# Shaping a nanobody interface against an Hpt domain

The starting design was a nanobody (VHH) of 123 residues that took up no well-defined position on its target, an Hpt domain-containing protein from *Desulfobulbus* sp. All structures and binding outcomes described here came from prediction, and none was measured.

Target sequence: MKGQTYRQTIRDHLASAYLLTEEKIDAVLPAFLDTLLAHMLRLEKNLADNDLEQLAKSGHVLKGALLNLGLHELADMAHAIEQCCATPATVPELPQQVSRLRTEIASFTRQAPRRTKQR

Starting nanobody sequence: QVQLQESGGGLVQAGGSLRLSCTASGRTSSINSMGWFRQAPGKEREFVATVLWSYDVTDYADSVKGRFTISRDNAKNTVYLQMNSLKPEDTAVYYCAASSLFFFSSPSEPDYWGQGTQVTVSS

Folding the sequences together gives this model.
Amino acid sequence: MKGQTYRQTIRDHLASAYLLTEEKIDAVLPAFLDTLLAHMLRLEKNLADNDLEQLAKSGHVLKGALLNLGLHELADMAHAIEQCCATPATVPELPQQVSRLRTEIASFTRQAPRRTKQR
Amino acid sequence: QVQLQESGGGLVQAGGSLRLSCTASGRTSSINSMGWFRQAPGKEREFVATVLWSYDVTDYADSVKGRFTISRDNAKNTVYLQMNSLKPEDTAVYYCAASSLFFFSSPSEPDYWGQGTQVTVSS
Repeated sequence: MKGQTYRQTIRDHLASAYLLTEEKIDAVLPAFLDTLLAHMLRLEKNLADNDLEQLAKSGHVLKGALLNLGLHELADMAHAIEQCCATPATVPELPQQVSRLRTEIASFTRQAPRRTKQR
Repeated sequence: QVQLQESGGGLVQAGGSLRLSCTASGRTSSINSMGWFRQAPGKEREFVATVLWSYDVTDYADSVKGRFTISRDNAKNTVYLQMNSLKPEDTAVYYCAASSLFFFSSPSEPDYWGQGTQVTVSS
């Protein structure tokens, strides 16, 4: 349910902000979602490596990608992660913040490989 | 570290055409979009066109729709701006831009910039 709401928000944004037709949105949306997930996985890797500089950069990139798709609430979450990287007292909050953002992004992205039938 | 090199600017009569090129080099795997901005004397840098790196999805400023076409050749890491029906108001320095964003529309959004190429449209 929440994932359906996010996908509809993205579609509405692409249609209104970029004047894309439904056909074009259908064609590009899977690639946009795959790219968004790749940014999310990069964020998680940088957290696991304890690389705060790269974590902040990946948070910034993820924020921009989310804004491009019209997902402002999620972009705020990515921004908060970016800000935590710059604020030593809040660094211990990063694992929970990253996990919450991953949960939201997972609700509307395709994470597992999909078997594609040849022919 | 991405470097952008523009070419193709010049002087052209009103109604004429020019084609700009921009080639990206370096760590281009982080780029999702490329495009063009322009800056006329005494004006702020303004968005012209953008294209997704991997897909034929484009966006244009209203002032150039129908006259300019952006395209890409990913094998050459190159984007092109075909500018037709040029007007004196199109006179500006044109800057190539690249971003990790899917689209951009303001000068604060690109991560990388070229040095710019002058386009002058005479009446």

Residues are numbered sequentially along each chain, without an antibody numbering scheme. Every substitution was made in the binder, and each variant was built from and compared with the working design, the best one up to that point.

## The three binding loops

The first substitution, p.Leu101Arg, replaced a CDR3 leucine that, like every residue of the starting design, had no reliably assigned partner. In its presence, predicted binding appeared diminished. The arginine could not be placed with confidence either, so contacts did not explain the loss.

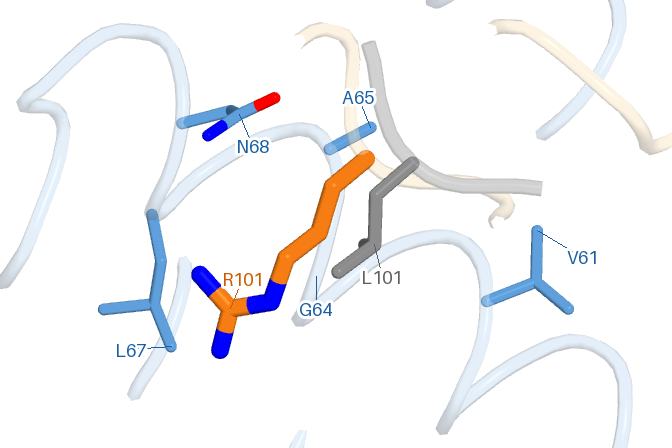
The p.Leu101Arg site, with the old side chain in gray, the new one in orange and target residues including Val61, Ala65 and Asn68 in blue. Each close-up shows one of several predicted models, with close polar atoms joined by dashes; the discussion ignores those that don't recur across predictions.

In CDR1, p.Asn32Leu exchanged an amide of uncertain contacts for a hydrocarbon of similar size. This variant was expected to bind more weakly than the working design. Its placement remained unresolved, leaving the cause open.

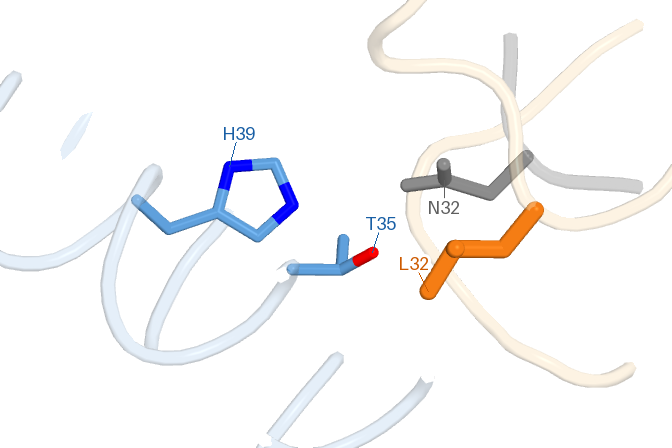
The p.Asn32Leu site with target Thr35 and His39.

The p.Phe103Thr substitution put a small polar residue in place of a CDR3 ring whose partners were unknown. The prediction marked it as affinity-reducing. Loss of hydrophobic surface may have mattered, although there was no dependable complex against which to check this.

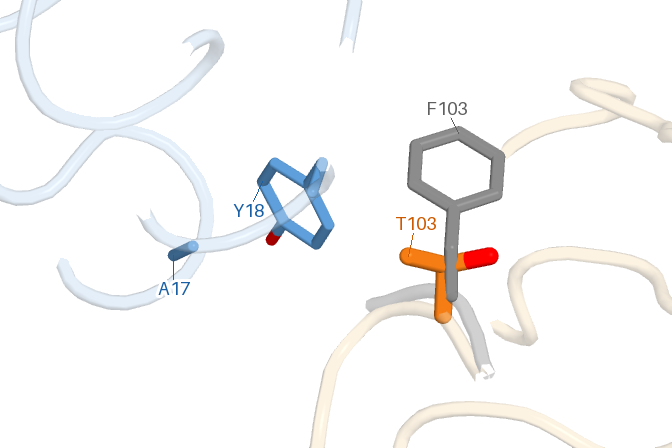
The p.Phe103Thr site with target Ala17 and Tyr18, the old binder superimposed on the new pose.

In CDR2, p.Tyr55Trp enlarged another aromatic residue with no established contacts. The variant's computed affinity decreased. The bigger ring brought no settled binding mode, and no structural reason could be given.

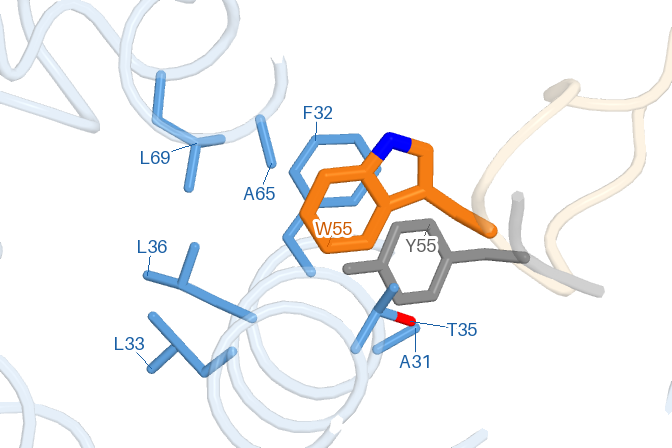
The p.Tyr55Trp site with target residues including Ala31, Phe32 and Thr35, the old binder superimposed on the new pose.

The combination p.Ser100Met + p.Phe102Ile + p.Phe103Tyr altered a stretch of CDR3 whose contacts were likewise undefined. It was classified in the modelling as affinity-reducing. The complex stayed uncertain and no single substitution could be blamed, so the starting sequence remained the working design.

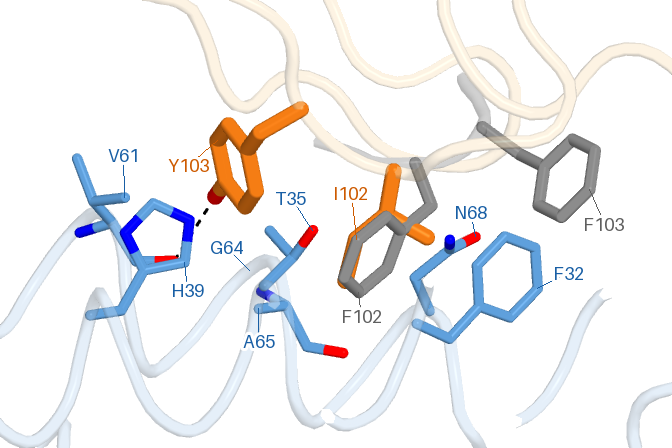
The p.Phe102Ile and p.Phe103Tyr sites with target residues including Phe32, Thr35 and Asn68.

## CDR2 and its neighbouring loops

The next variant, p.Leu52Phe + p.Ser54Tyr + p.Val57Ile, enlarged three CDR2 side chains that had no assignable partners. Its predicted grip on the target was tighter than before, and it became the working design. The nanobody now adopted a defined position: Phe52 lay against target Phe32 and Thr35, Tyr54 against target Thr35 and His39, and Ile57 against target Val28. The added aromatic and aliphatic bulk plausibly let the loop cover this helical face, though the credit could not be divided among the substitutions.

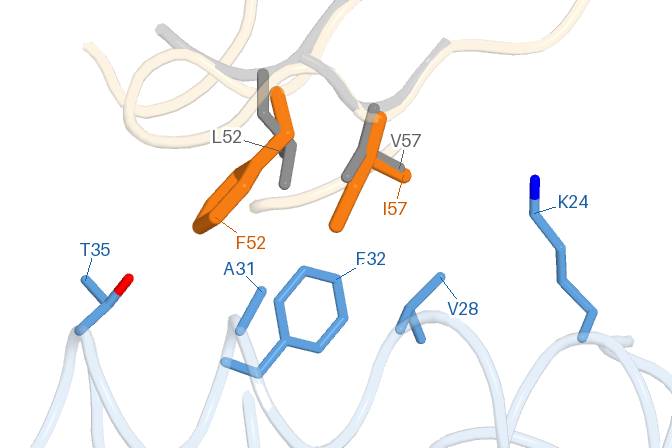
The p.Val57Ile and p.Leu52Phe sites with target residues including Val28, Phe32 and Thr35, the old binder superimposed on the new pose.

On this background, p.Asn32Asp changed a CDR1 asparagine that only grazed target Asn68. With the aspartate present, modelled binding appeared greatly diminished, and the nanobody lost its defined position. So light a contact did not account for so large an effect. Because the two residues have nearly the same shape, the cost may have come from bringing a negative charge close to the interface.

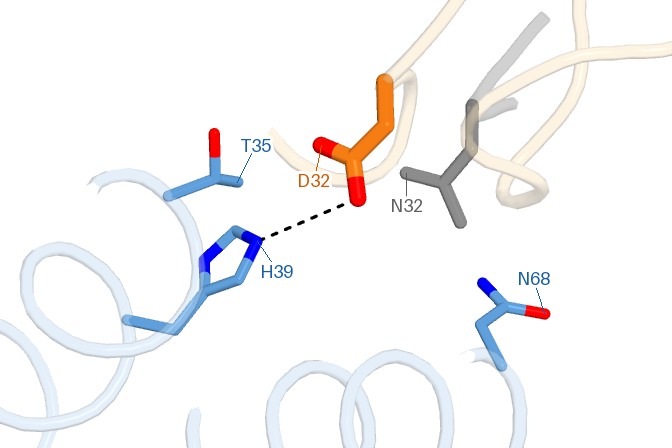
The p.Asn32Asp site with target Thr35, His39 and Asn68.

The variant p.Tyr54Ser + p.Leu101Arg + p.Ser105Asp spanned two loops. Tyr54 had rested on target Thr35 and His39, Leu101 had brushed target Tyr18 and Asn68, and Ser105 had made no consistent contact. Binding was expected to be far weaker than that of the working design, and no reliable complex emerged. Removal of the tyrosine ring was a plausible cause, but its effect could not be separated from those of the new charges.

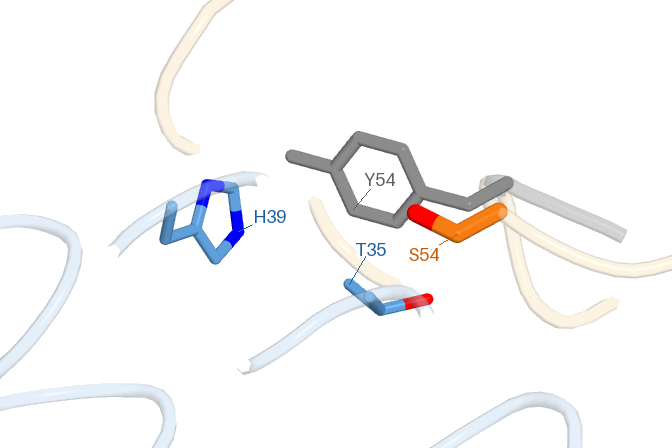
The p.Tyr54Ser site with target Thr35 and His39, the variant superimposed on the earlier pose.

The p.Tyr55His substitution replaced a CDR2 ring that leaned on target Ala31. It was predicted to be affinity-enhancing and was carried forward. His55 lay against target Ala31 and Asp34 and formed hydrogen bonds to the Ala31 backbone and to Asp34 and Thr35, while binder Ile57 also reached Ala31. The compact imidazole, able to donate and accept hydrogen bonds, probably suited this polar patch better than a bulkier ring. The earlier tryptophan result was compatible with that reading, although it came from a different background.

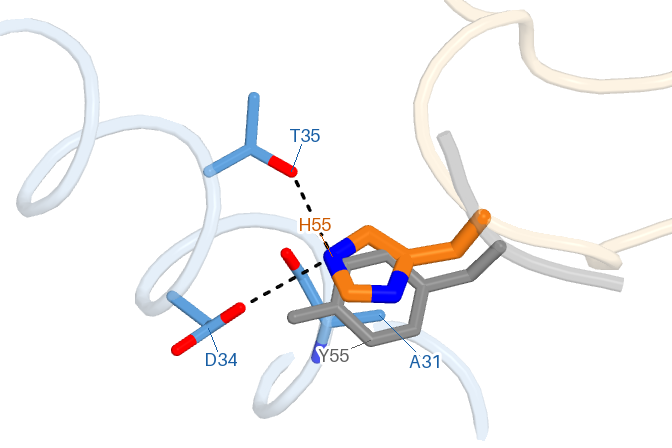
The p.Tyr55His site with target Ala31, Asp34 and Thr35.

At the adjacent position, p.Tyr54Asn put a short amide in place of the ring covering target Thr35 and His39. The variant's computed affinity decreased sharply. Asn54 scarcely reached Thr35, the nanobody shifted, and His55 lost its hydrogen bonds to target Ala31, Asp34 and Thr35. New contacts did not compensate: binder Asn32 hydrogen-bonded to target His39, Leu101 met target Gly64, and Phe102 met target Thr35. Tyr54 therefore seemed to hold CDR2 in register, which would also fit the result for the serine-containing variant.

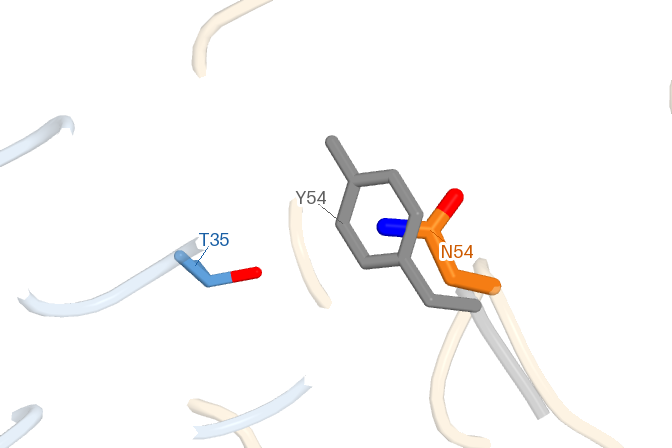
The p.Tyr54Asn site with target Thr35, the old binder superimposed on the new pose.

## Around target Asn68 and Phe32

In p.Ser29Arg + p.Ser100Gly + p.Leu101Phe, the replaced residues had different roles. Ser29 had skimmed target Val61, the Ser100 backbone had hydrogen-bonded to target Asn68, and Leu101 had rested against target Tyr18. The prediction classified the set as strongly affinity-reducing, and the binding mode became uncertain. Glycine can make the same backbone bond but may have loosened the loop, or one of the larger side chains may have fitted poorly. The variant did not distinguish these possibilities.

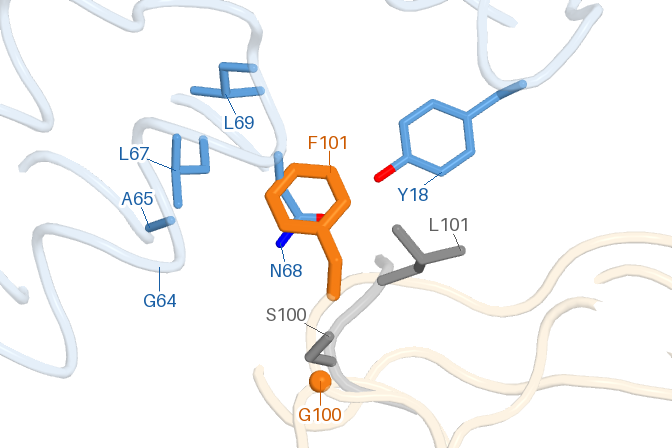
The p.Leu101Phe and p.Ser100Gly sites with target residues including Tyr18 and Asn68, the variant superimposed on the earlier pose.

The p.Phe52Asp substitution placed a carboxylate where a CDR2 ring had met target Phe32 and Thr35. The modelled grip was far looser than before, with no dependable placement of the nanobody. Aspartate presumably both gave up the ring's packing and was costly to strip of water beside a target phenylalanine.

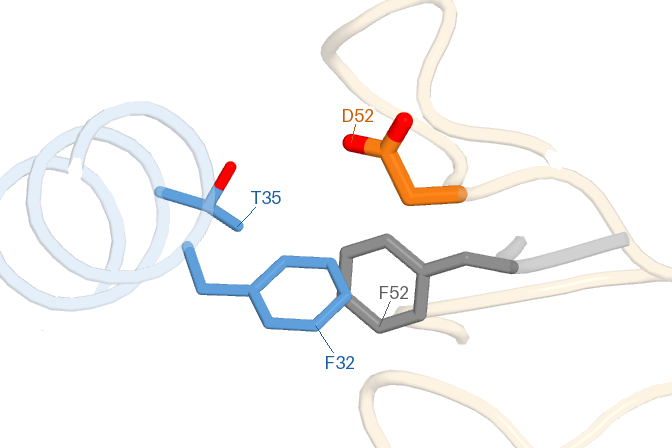
The p.Phe52Asp site with target Phe32 and Thr35.

With p.Phe52Val, the same partner of target Phe32 and Thr35 became a small branched hydrocarbon. In its presence, predicted binding appeared greatly diminished, and the complex was again unresolved. Hydrophobic character alone thus seemed insufficient, and the two results together suggested a need for the reach or flat face of the ring. The working design kept Phe52.

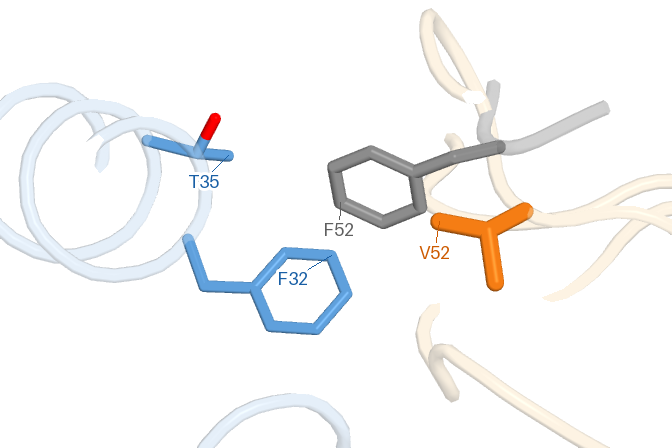
The p.Phe52Val site with target Phe32 and Thr35.

## CDR3 and target Tyr18

The p.Leu101Arg substitution was then made alone in the working design, where the leucine lay against target Tyr18. This variant was expected to bind more strongly and was adopted. Arg101 kept the Tyr18 contact and added a hydrogen bond to the backbone of target Ala17, although the bonds from His55 to target Asp34 and from the binder's Thr58 backbone to target Lys24 were lost. Arginine's long stem probably stood in for leucine while its polar tip reached the backbone. The same substitution had been unfavourable in the starting design and in a combination lacking Tyr54, suggesting that its benefit depended on CDR2 already positioning the nanobody.

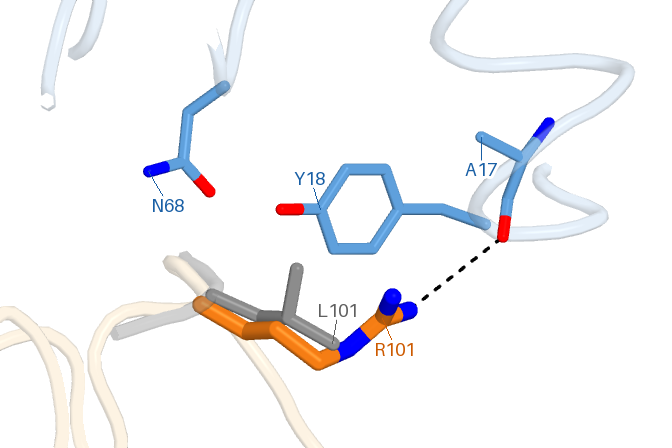
The p.Leu101Arg site with target Ala17, Tyr18 and Asn68.

Nearby, p.Phe103Leu replaced a ring that contacted target Tyr18 and Phe32. The prediction marked it as affinity-enhancing, and it was retained. Leu103 kept both partners, the Thr58 backbone regained its bond to target Lys24, and Ile57 gave up a contact with target Phe32. A smaller but still hydrophobic side chain may have let the loops seat more comfortably. Threonine, which had fared worse here in the starting design, is shorter and more polar.

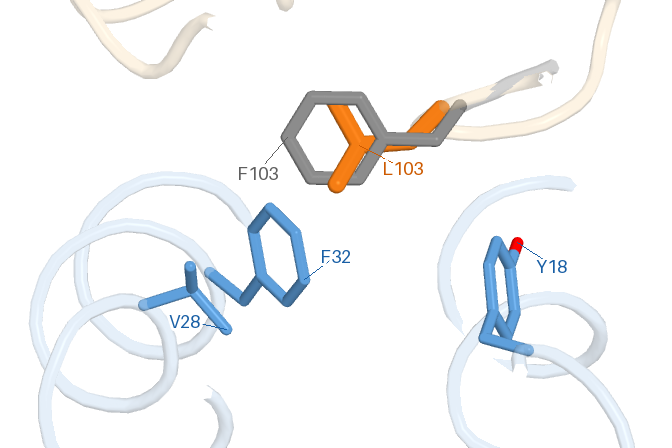
The p.Phe103Leu site with target Tyr18, Val28 and Phe32.

## The interface as a whole

The best design overall carried p.Leu52Phe + p.Ser54Tyr + p.Tyr55His + p.Val57Ile + p.Leu101Arg + p.Phe103Leu. It was predicted to bind far better than the starting nanobody, through a confidently modelled interface.

Final nanobody sequence: QVQLQESGGGLVQAGGSLRLSCTASGRTSSINSMGWFRQAPGKEREFVATVFWYHDITDYADSVKGRFTISRDNAKNTVYLQMNSLKPEDTAVYYCAASSRFLFSSPSEPDYWGQGTQVTVSS

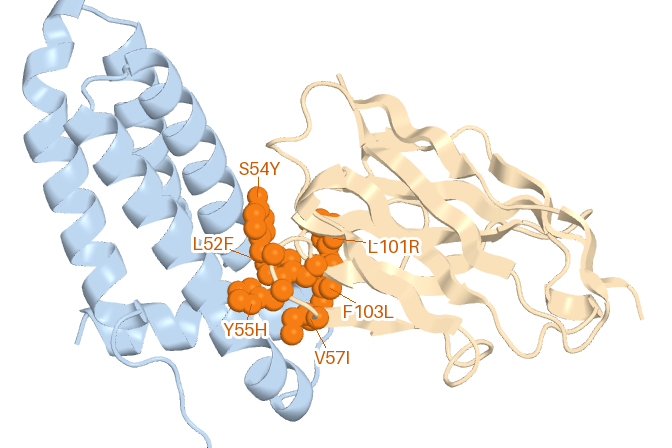
The final complex, with the target in pale blue, the binder in pale orange and side chains that differ from the start as orange spheres.

The predictions favoured a binder that covered the target's helical surface with both CDR2 and CDR3. In CDR2, this meant aromatic rings at position 52, against target Phe32 and Thr35, and at 54, against target Thr35 and His39. Histidine at 55 supplied hydrogen bonds to target Ala31, Asp34 and Thr35 in the final model, an aliphatic residue at 57 covered target Val28 and Ala31, and the backbone at 58 bonded to target Lys24.

In CDR3, the predictions favoured arginine at 101, once CDR2 was seated, and a medium-sized hydrophobic residue at 103, both against target Tyr18. Binder Phe102, never substituted alone, lay among target Tyr18, Phe32, Ala65, Asn68 and Leu69. Its backbone bonded to Tyr18 and, like that of binder Ser100, to Asn68, which argued for preserving this stretch. The clearest changes to avoid were replacing the rings at 52 or 54 with small side chains and introducing aspartate at binder position 32.